# Reading a minibinder's interface with a glyoxalase

The starting design is a 65-residue minibinder that lays two helices against a mostly helical surface of a glyoxalase from Cytophagales.

Target sequence: MNNESRQMPDRPVVDTRPTAVSVAEQFQNQTLRPVLKLLDAGLMTYWLHHLPKRKTPFERFTKPEKLAHIERAIRDDTKLRLTLVGMVLGQFTPEEWAIFTANESELTRRLLTLLIQRLQSHIDT

Starting design: DLEEYTEQDLRDLMGALREIIALHQAKIRRGEGTALVRRLLRQFQNQHDAAARFLAMLQARRAAQ

Folding the sequences together gives this model.
């Protein structure tokens, strides 16, 4: 058993060339986007694992239906939403957590938008 | 309240991660351990450990109150 699973993984580099931006936008660019990129395949794998068994499987939906379903599920399915959010929050350092909680309302909205967009990015090129 | 809500959600997240970890471990035992399966297993294991550290941090903050 090695210790690789006990280390915080390195984050992908995201271009965050600064201009004069808010604390929330700065956090989004410096923390949220890199964390979402790090978790990218895992978020999609969990989404597919979470899908309920239904008469019409998600994979048979049209592209517009898949995009709409992802957005509706994240907005309406509290368990799914909180699990995906928890995967992201769990990557934060204590300093990042303090910034997030000080700006919770705005950063939660930004995070949900980015989560939706991240999952939707898997639905086609 | 994020502290109360987050602790229960972190426990639920860790449970969900253990389930998906077990599924990927089973794939590997059956000889279905592609590079993607192994990478995802590592990612979910890392997420489980991160969730555990986050839960410990929240519990320590509550104890210090």
């Amino acid at each position: 058993m090695n210790n690789e699973s006990r280390q915080m993984p390195d984050r992908p580099v995201v271009d965050t060339r600064p201009t004069a931006v808010s604390v929330a936008e700065q956090f989004q660019n410096q923390t949220l986007r890199p964390v979402l990129k790090l978790l990218d395949a895992g978020l999609m794998t969990y989404w597919l694992h979470h899908l309920p068994k239904r008469k019409t499987p998600f994979e048979r939906f049209t592209k517009p239906e898949k995009l709409a379903h992802i957005e509706r599920a994240i907005r309406d399915d509290t368990k799914l939403r909180l699990t995906l959010v928890g995967m992201v929050l769990g990557q934060f350092t204590p300093e990042e957590w303090a910034i997030f909680t000080a700006n919770e309302s705005e950063l939660t909205r930004r995070l949900l938008t980015l989560l939706i967009q991240r999952l939707q990015s898997h639905i086609d090129t | 309240d994020l502290e109360e809500y987050t602790e229960q959600d972190l426990r639920d997240l860790m449970g969900a991660l253990r389930e998906i970890i077990a599924l990927h471990q089973a794939k590997i035992r059956r000889g279905e351990g592609t590079a993607l399966v192994r990478r995802l297993l590592r990612q979910f294991q890392n997420q489980h450990d991160a969730a555990a550290r986050f839960l410990a941090m929240l519990q320590a903050r509550r104890a210090a109150q």

Every structure and binding verdict here comes from prediction, and none has been measured.

In the binder's opening loop, Tyr5 rests on target Leu82. Along its first helix, Leu13 meets target Gly86 and Met87, while Ala16 and Ile20 lie against target Tyr46, with Ile20 also reaching His49. On its second helix, Leu40 and Phe44 cover the target's Ala41, Gly42 and Thr45. Binder Gln43 hydrogen-bonds to the target backbone, and binder Gln47 touches target Leu39 and Met87. Farther along, binder Phe54, Met57 and Leu58 gather around target Trp97.

Each mutant is compared with the parent sequence, meaning the best design up to that point.

## L13Q

Can the L13Q mutant out-bind the starting design?

No, it is predicted to fall short. Binder Leu13 lies against target Gly86 and Met87, whereas glutamine keeps only the glycine contact. A polar amide is probably a poorer match for this greasy patch. Binder Asp1 also ends up near the like charge of target Glu104.

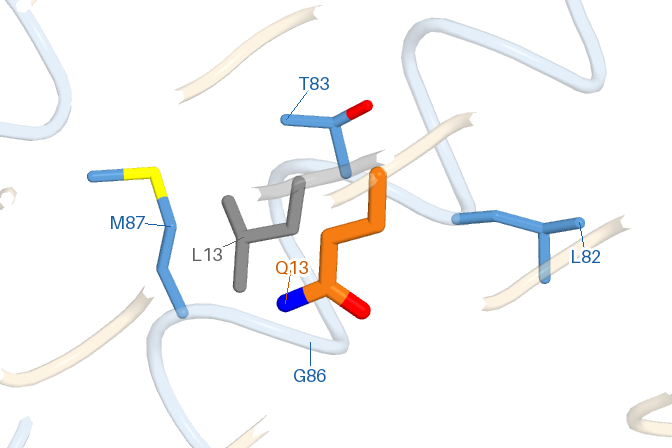
L13Q is shown with the old side chain in gray, the new one in orange, and target Leu82, Thr83, Gly86 and Met87 in blue. Throughout, dashed lines are the polar contacts of just the one model drawn; the text goes by what most predictions agree on, which may be fewer bonds.

## L40Y

Is L40Y bad news for binding?

Yes, the prediction is very bad news. Leu40, on the binder's second helix, fits against target Ala41 and Thr45, and with tyrosine there the binder cannot be placed reliably. The helices may sit too close to admit a long aromatic side chain.

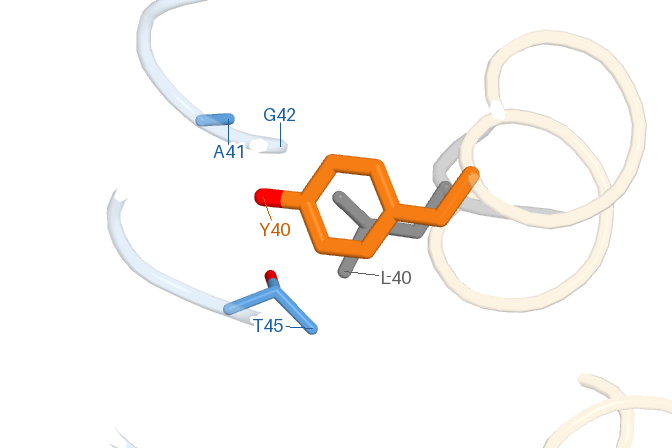
L40Y is shown beside target Ala41, Gly42 and Thr45.

## Q43S/Q47H

What does Q43S/Q47H do to affinity for the target?

It lowers predicted affinity sharply. Binder Gln43 hydrogen-bonds to the backbone of target Leu38 and Gly42, and binder Gln47 leans on target Leu39 and Met87. The mutant has no dependable docked arrangement. Serine may be too short to span the gap, and histidine may fit awkwardly, but their effects cannot be separated.

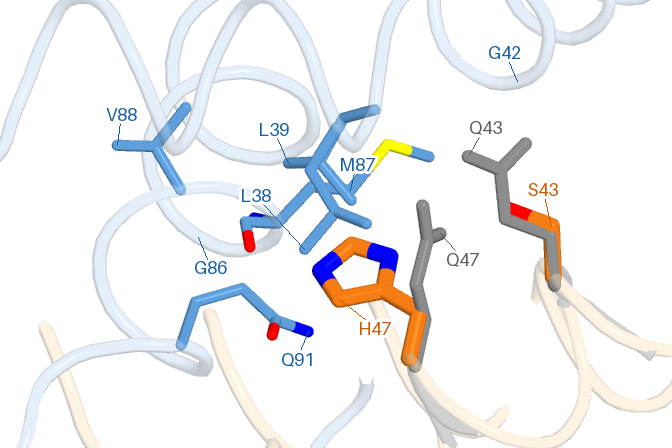
Q43S/Q47H is laid onto the earlier design's pose, near target Leu38, Leu39, Gly42 and Met87.

## L2F/L13K

What effect does L2F/L13K have on the binder's affinity?

Computed affinity decreases greatly, and the binder's placement becomes uncertain. In the parent sequence, loop residue Leu2 only grazes target Glu104, while Leu13 sits on target Gly86 and Met87. Burying a charged lysine there could be costly, although the phenylalanine may share the blame.

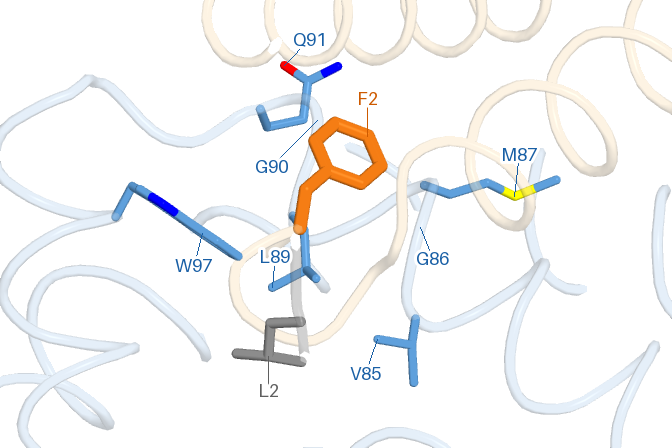
L2F is laid onto the earlier design's pose, with target residues including Val85, Leu89 and Trp97.

## D9E

After D9E, how well does this binder bind?

Far less well than before, according to the prediction. Asp9, on the binder's first helix, makes only glancing contact with target Leu82. Glutamate keeps the charge and adds just a methylene group, yet no trustworthy complex emerges. The contacts do not explain so large a loss.

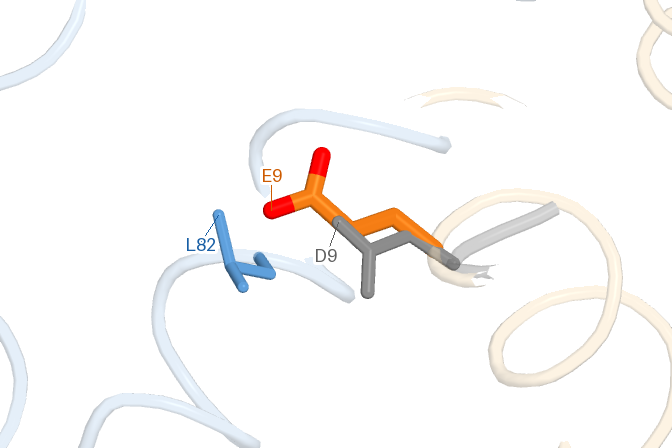
D9E is laid onto the earlier design's pose beside target Leu82.

## D1M

Does the D1M mutant bind less or more avidly than the parent sequence?

More avidly, in the model. Asp1, at the tip of the binder's loop, has no lasting contact. Methionine settles against target Leu82, Val85 and Thr108, and binder residues 1 and 2 both make backbone hydrogen bonds to target Glu104. Binder Asp12 also gains a salt bridge with target Lys79.

Removing a negative charge plausibly lets the loop approach Glu104, and the nonpolar contacts may help. D1M is carried forward.

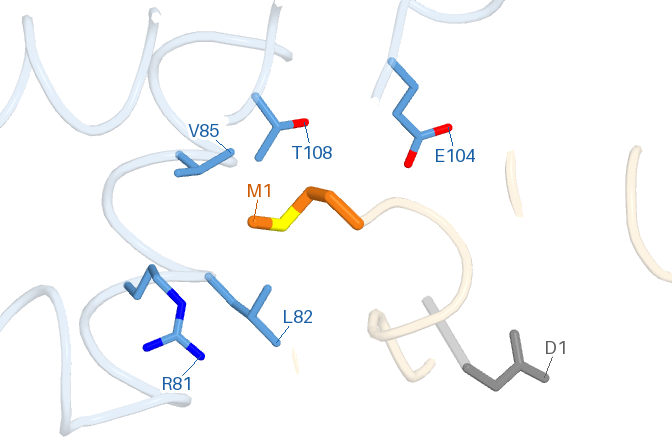
D1M is shown with the old binder laid onto the new pose, near target Leu82, Val85, Glu104 and Thr108.

## L17F/I20M

Can the L17F/I20M mutant out-bind the parent sequence?

Yes, it is predicted to. On the binder's first helix, Leu17 has no regular partner, but phenylalanine reaches target Met87. Binder Met20 keeps isoleucine's contacts with target Tyr46 and His49 and adds Thr45. Elsewhere, binder Asp9 meets target Leu82, and binder Phe44 lets go of target Thr45.

Aromatic rings pair well with methionine, and both new side chains have extra reach that may fill gaps. Neither can be credited alone, and both join the parent sequence.

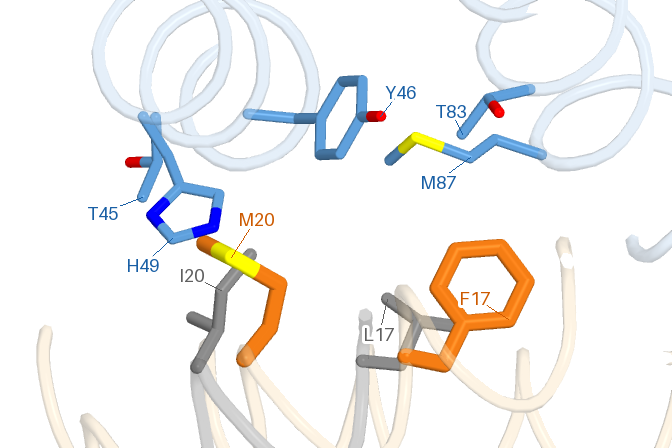
L17F/I20M is shown with target Thr45, Tyr46, His49, Thr83 and Met87.

## Q47A

Does Q47A spell trouble for binding?

Yes, predicted binding weakens. Binder Gln47, on the second helix, touches target Met87 and hydrogen-bonds to its backbone. Alanine stays in contact but cannot make that bond. Binder Met20, Phe44 and Phe54 also lose contact with target Thr45, Gly42 and Trp97, respectively. In this parent sequence, the glutamine may help seat the surrounding interface.

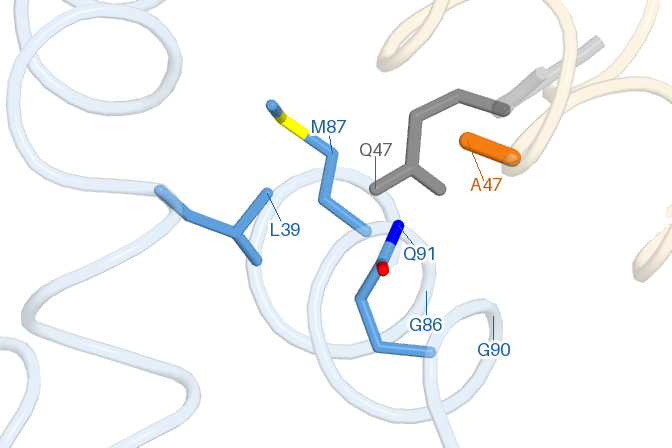
Q47A is shown with target Leu39, Gly86, Met87, Gly90 and Gln91.

## E4D/M57A

What does E4D/M57A do to affinity?

It leaves computed affinity about unchanged. Glu4, in the binder's loop, brushes target Arg81 and Leu82, and Met57, on its second helix, rests on target Trp97. Neither shorter replacement keeps a consistent contact, which suggests that these interactions are dispensable. The parent sequence stays as it is.

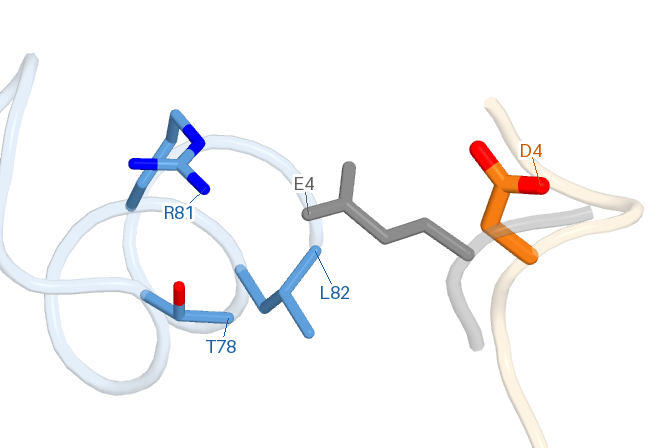
E4D is shown near target Thr78, Arg81 and Leu82.

## F44L

How does F44L affect affinity for the target?

Modelled affinity decreases. Phe44, on the binder's second helix, lies over target Gly42, whereas leucine only skims target Thr45. Glycine leaves a hollow on a helix surface, which a broad ring probably fills better. Other contacts shift both ways: binder Gln43 gains a hydrogen bond to the backbone of target Gly42, while binder Glu19 loses its bond to target His49.

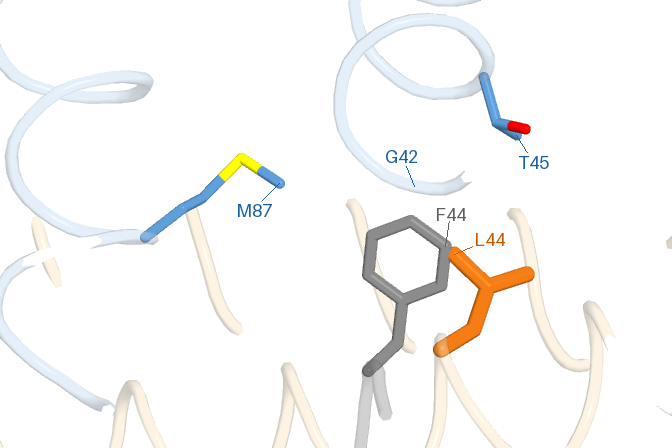
F44L is shown with target Gly42, Thr45 and Met87.

## H24L

After H24L, how well does the binder hold on?

Probably less well than before, the model indicates. His24, on the binder's first helix, lightly touches target Thr45, and leucine finds no stable partner. That small difference offers no clear explanation.

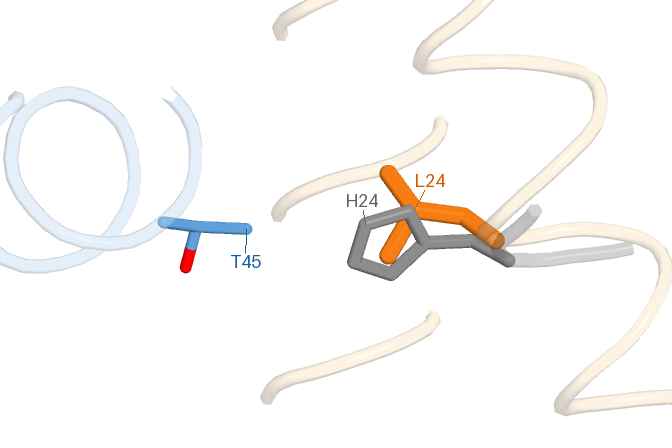
H24L is shown beside target Thr45.

## M1F/L23A

Does the M1F/L23A mutant bind less or more avidly than the parent sequence?

Less avidly, by prediction. At the binder's tip, phenylalanine trades target Arg81 for Leu82 while keeping Val85, Thr108 and the backbone hydrogen bond to Glu104. On the first helix, shortening binder Leu23 removes its contact with target His49. Either mutation could be responsible, and gains elsewhere, such as binder Leu2 meeting target Phe100, do not compensate.

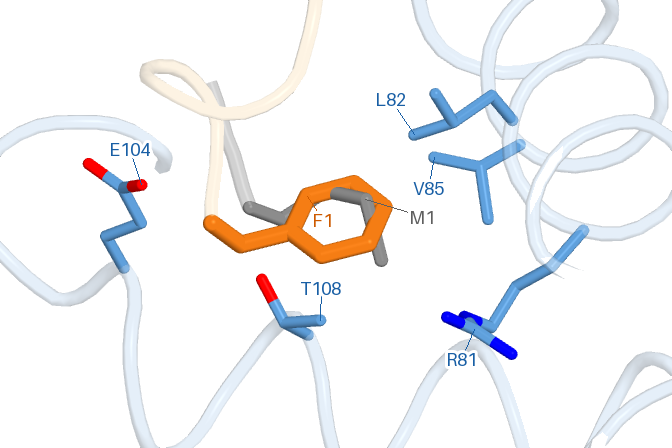
M1F is shown with target Arg81, Leu82, Val85, Glu104 and Thr108.

## L2H

Can the L2H mutant out-bind the parent sequence?

No, the prediction is a tie. Binder Leu2 rests against target Trp97 and Glu104, with a backbone hydrogen bond to the latter, while histidine scarcely reaches either. Binder Met1 also loses its bond to target Glu104. These particular loop contacts seem to matter little, and leucine stays.

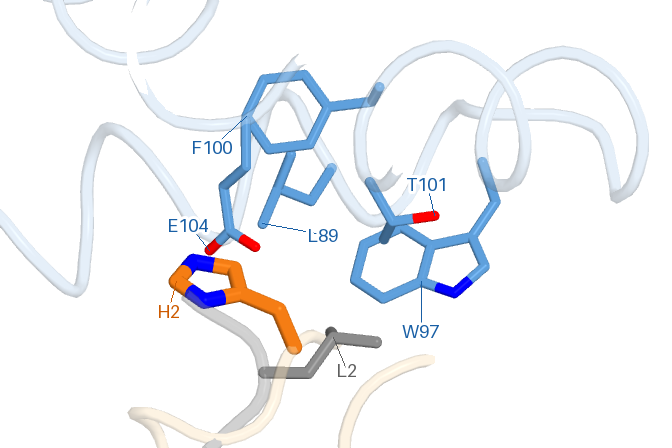
L2H is shown with the old binder laid onto the new pose, near target Trp97, Phe100 and Glu104.

## L13V

Is L13V bad news for binding?

No, it is good news for predicted binding. In this parent sequence, Leu13 touches target Thr83, and valine keeps that contact while adding Leu82. Binder Met1, Leu2 and Ala16 also gain contacts with target Leu112, Phe100 and Tyr46, respectively.

Unlike the glutamine and lysine tried here, valine remains nonpolar, and its smaller size may let the first helix settle more snugly. L13V is carried forward.

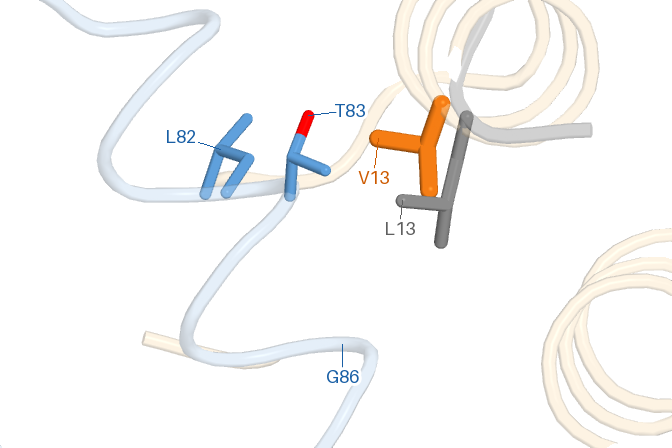
L13V is shown with target Leu82, Thr83 and Gly86.

## M1D/A51Y

What does M1D/A51Y do to affinity for the target?

It lowers expected affinity a great deal. Binder Met1 contacts target Arg81, Val85, Thr108 and Leu112 and makes a backbone hydrogen bond to Glu104. Aspartate gives all this up and puts a negative charge near that glutamate. On the second helix, binder Tyr51 reaches target Gly86, where alanine has no settled contact. Charge repulsion fits the D1M result, but tyrosine's bulk may contribute too.

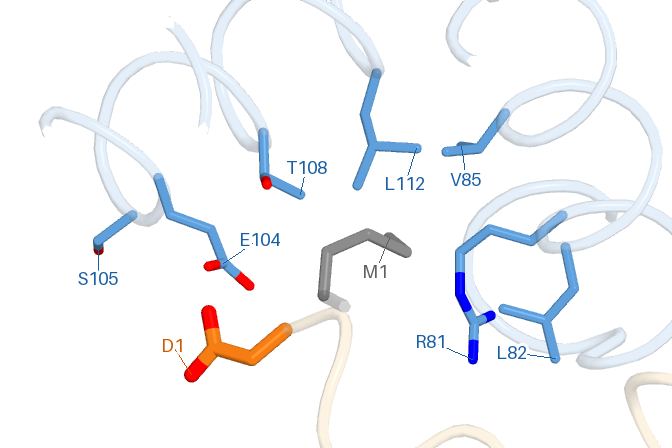
M1D is shown with target residues including Arg81, Val85, Glu104, Thr108 and Leu112.

## M1F

What effect does M1F alone have on affinity?

Predicted affinity decreases. Binder Phe1 retains methionine's contacts with target Val85 and Thr108 and the backbone bond to Glu104, but exchanges Arg81 and Leu112 for Leu82. A bulky, rigid ring probably fits between these target helices less comfortably than a slender chain.

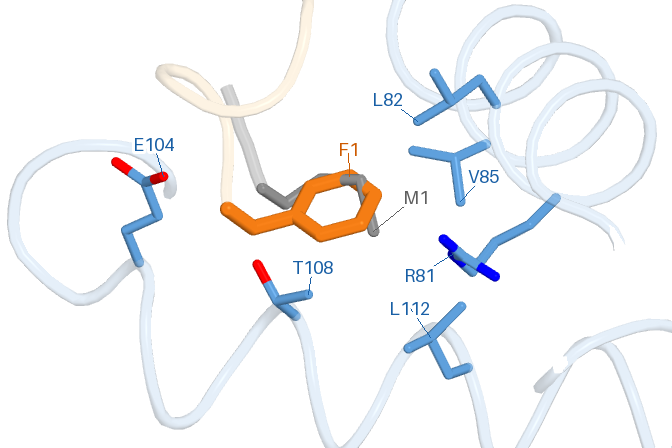
M1F is shown with target Arg81, Leu82, Val85, Glu104, Thr108 and Leu112.

## A35P

After A35P, how well does this binder bind?

About as well as before, the prediction suggests. Neither alanine nor proline at binder position 35 engages the target. Proline often disrupts helices, but this spot on the second helix appears to tolerate it. The mutation is not kept.

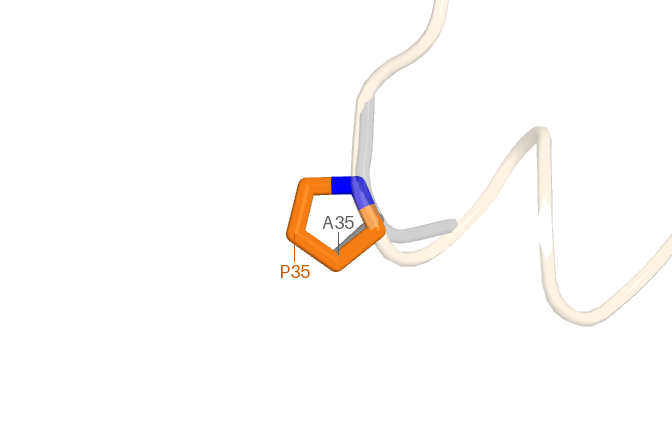
A35P is shown with no target residue close enough to be drawn.

## Q47G/F54L

Does the Q47G/F54L mutant bind less or more avidly than the parent sequence?

More avidly, as modelled. On the binder's second helix, Gln47 rests on target Met87, whereas glycine only grazes Gly86, Met87 and Gly90. Binder Leu54 keeps phenylalanine's contact with target Trp97 and adds Leu89. The loop shifts too, with binder Met1 leaving target Arg81 and Leu112 for Phe100 and Glu104.

Smaller side chains may together let the helix lie closer. Here Gln47 already lacks the hydrogen bond that Q47A removes, so shortening it may cost less. Neither mutation is isolated, and they are carried forward as a pair.

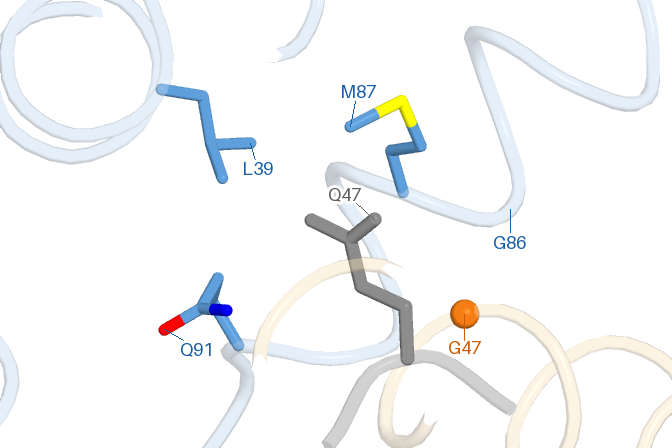
Q47G is shown with target Leu39, Gly86, Met87 and Gln91.

## M1N

Can the M1N mutant out-bind the parent sequence?

No, their predicted binding is about level. Binder Met1 lies against target Phe100, Glu104 and Thr108, with a backbone bond to Glu104, while asparagine merely brushes Glu104 and Ser105. Since this neutral relative of aspartate does as well here, avoiding negative charge may matter more than methionine's packing. Met1 stays.

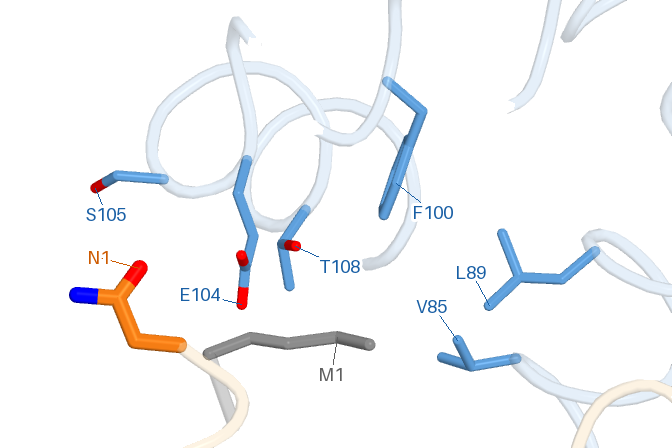
M1N is shown with target residues including Phe100, Glu104, Ser105 and Thr108.

## What does this target want from a binder?

The best design overall carries D1M/L13V/L17F/I20M/Q47G/F54L. It is predicted to bind far better than the start, with a confidently modelled interface.

Final design: MLEEYTEQDLRDVMGAFREMIALHQAKIRRGEGTALVRRLLRQFQNGHDAAARLLAMLQARRAAQ

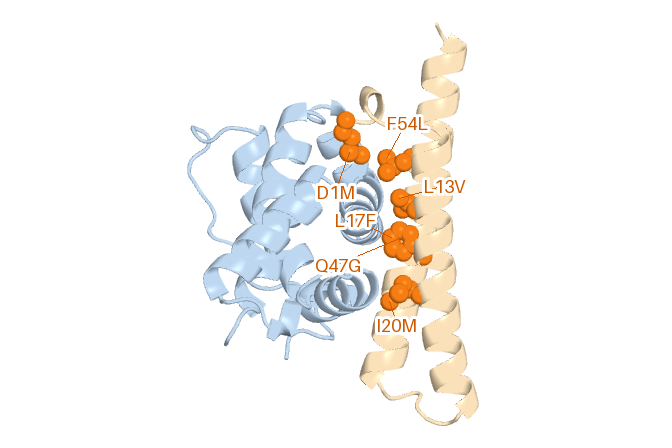
The whole final complex is shown with the target in pale blue, the binder in pale orange, and side chains that differ from the start as orange spheres.

On the binder's first helix, the predictions favor a nonpolar face with carefully matched sizes. Compact Val13 suits target Leu82 and Thr83. Binder Phe17 and Met20, favored as a pair, cover the target patches at Thr83, Gly86 and Met87 and at Tyr46 and His49, respectively.

On the second helix, they favor keeping binder Leu40 against target Ala41 and Thr45, and aromatic binder Phe44 against target Thr45 and Met87. Binder Gly47 and Leu54 do well together, with binder Ala50 and Leu54 meeting target Leu89 and Trp97. At the binder's tip, near target Glu104, they favor an uncharged, non-aromatic side chain such as methionine or asparagine. Binder positions 2, 4, 35 and 57 tolerate some change.

The predictions disfavor aspartate or phenylalanine at binder position 1, polar side chains at 13, tyrosine at 40 and leucine at 44. They also weigh against Q47A alone, Q43S/Q47H, D9E and H24L, the last two even though the original residues hardly touch the target when mutated.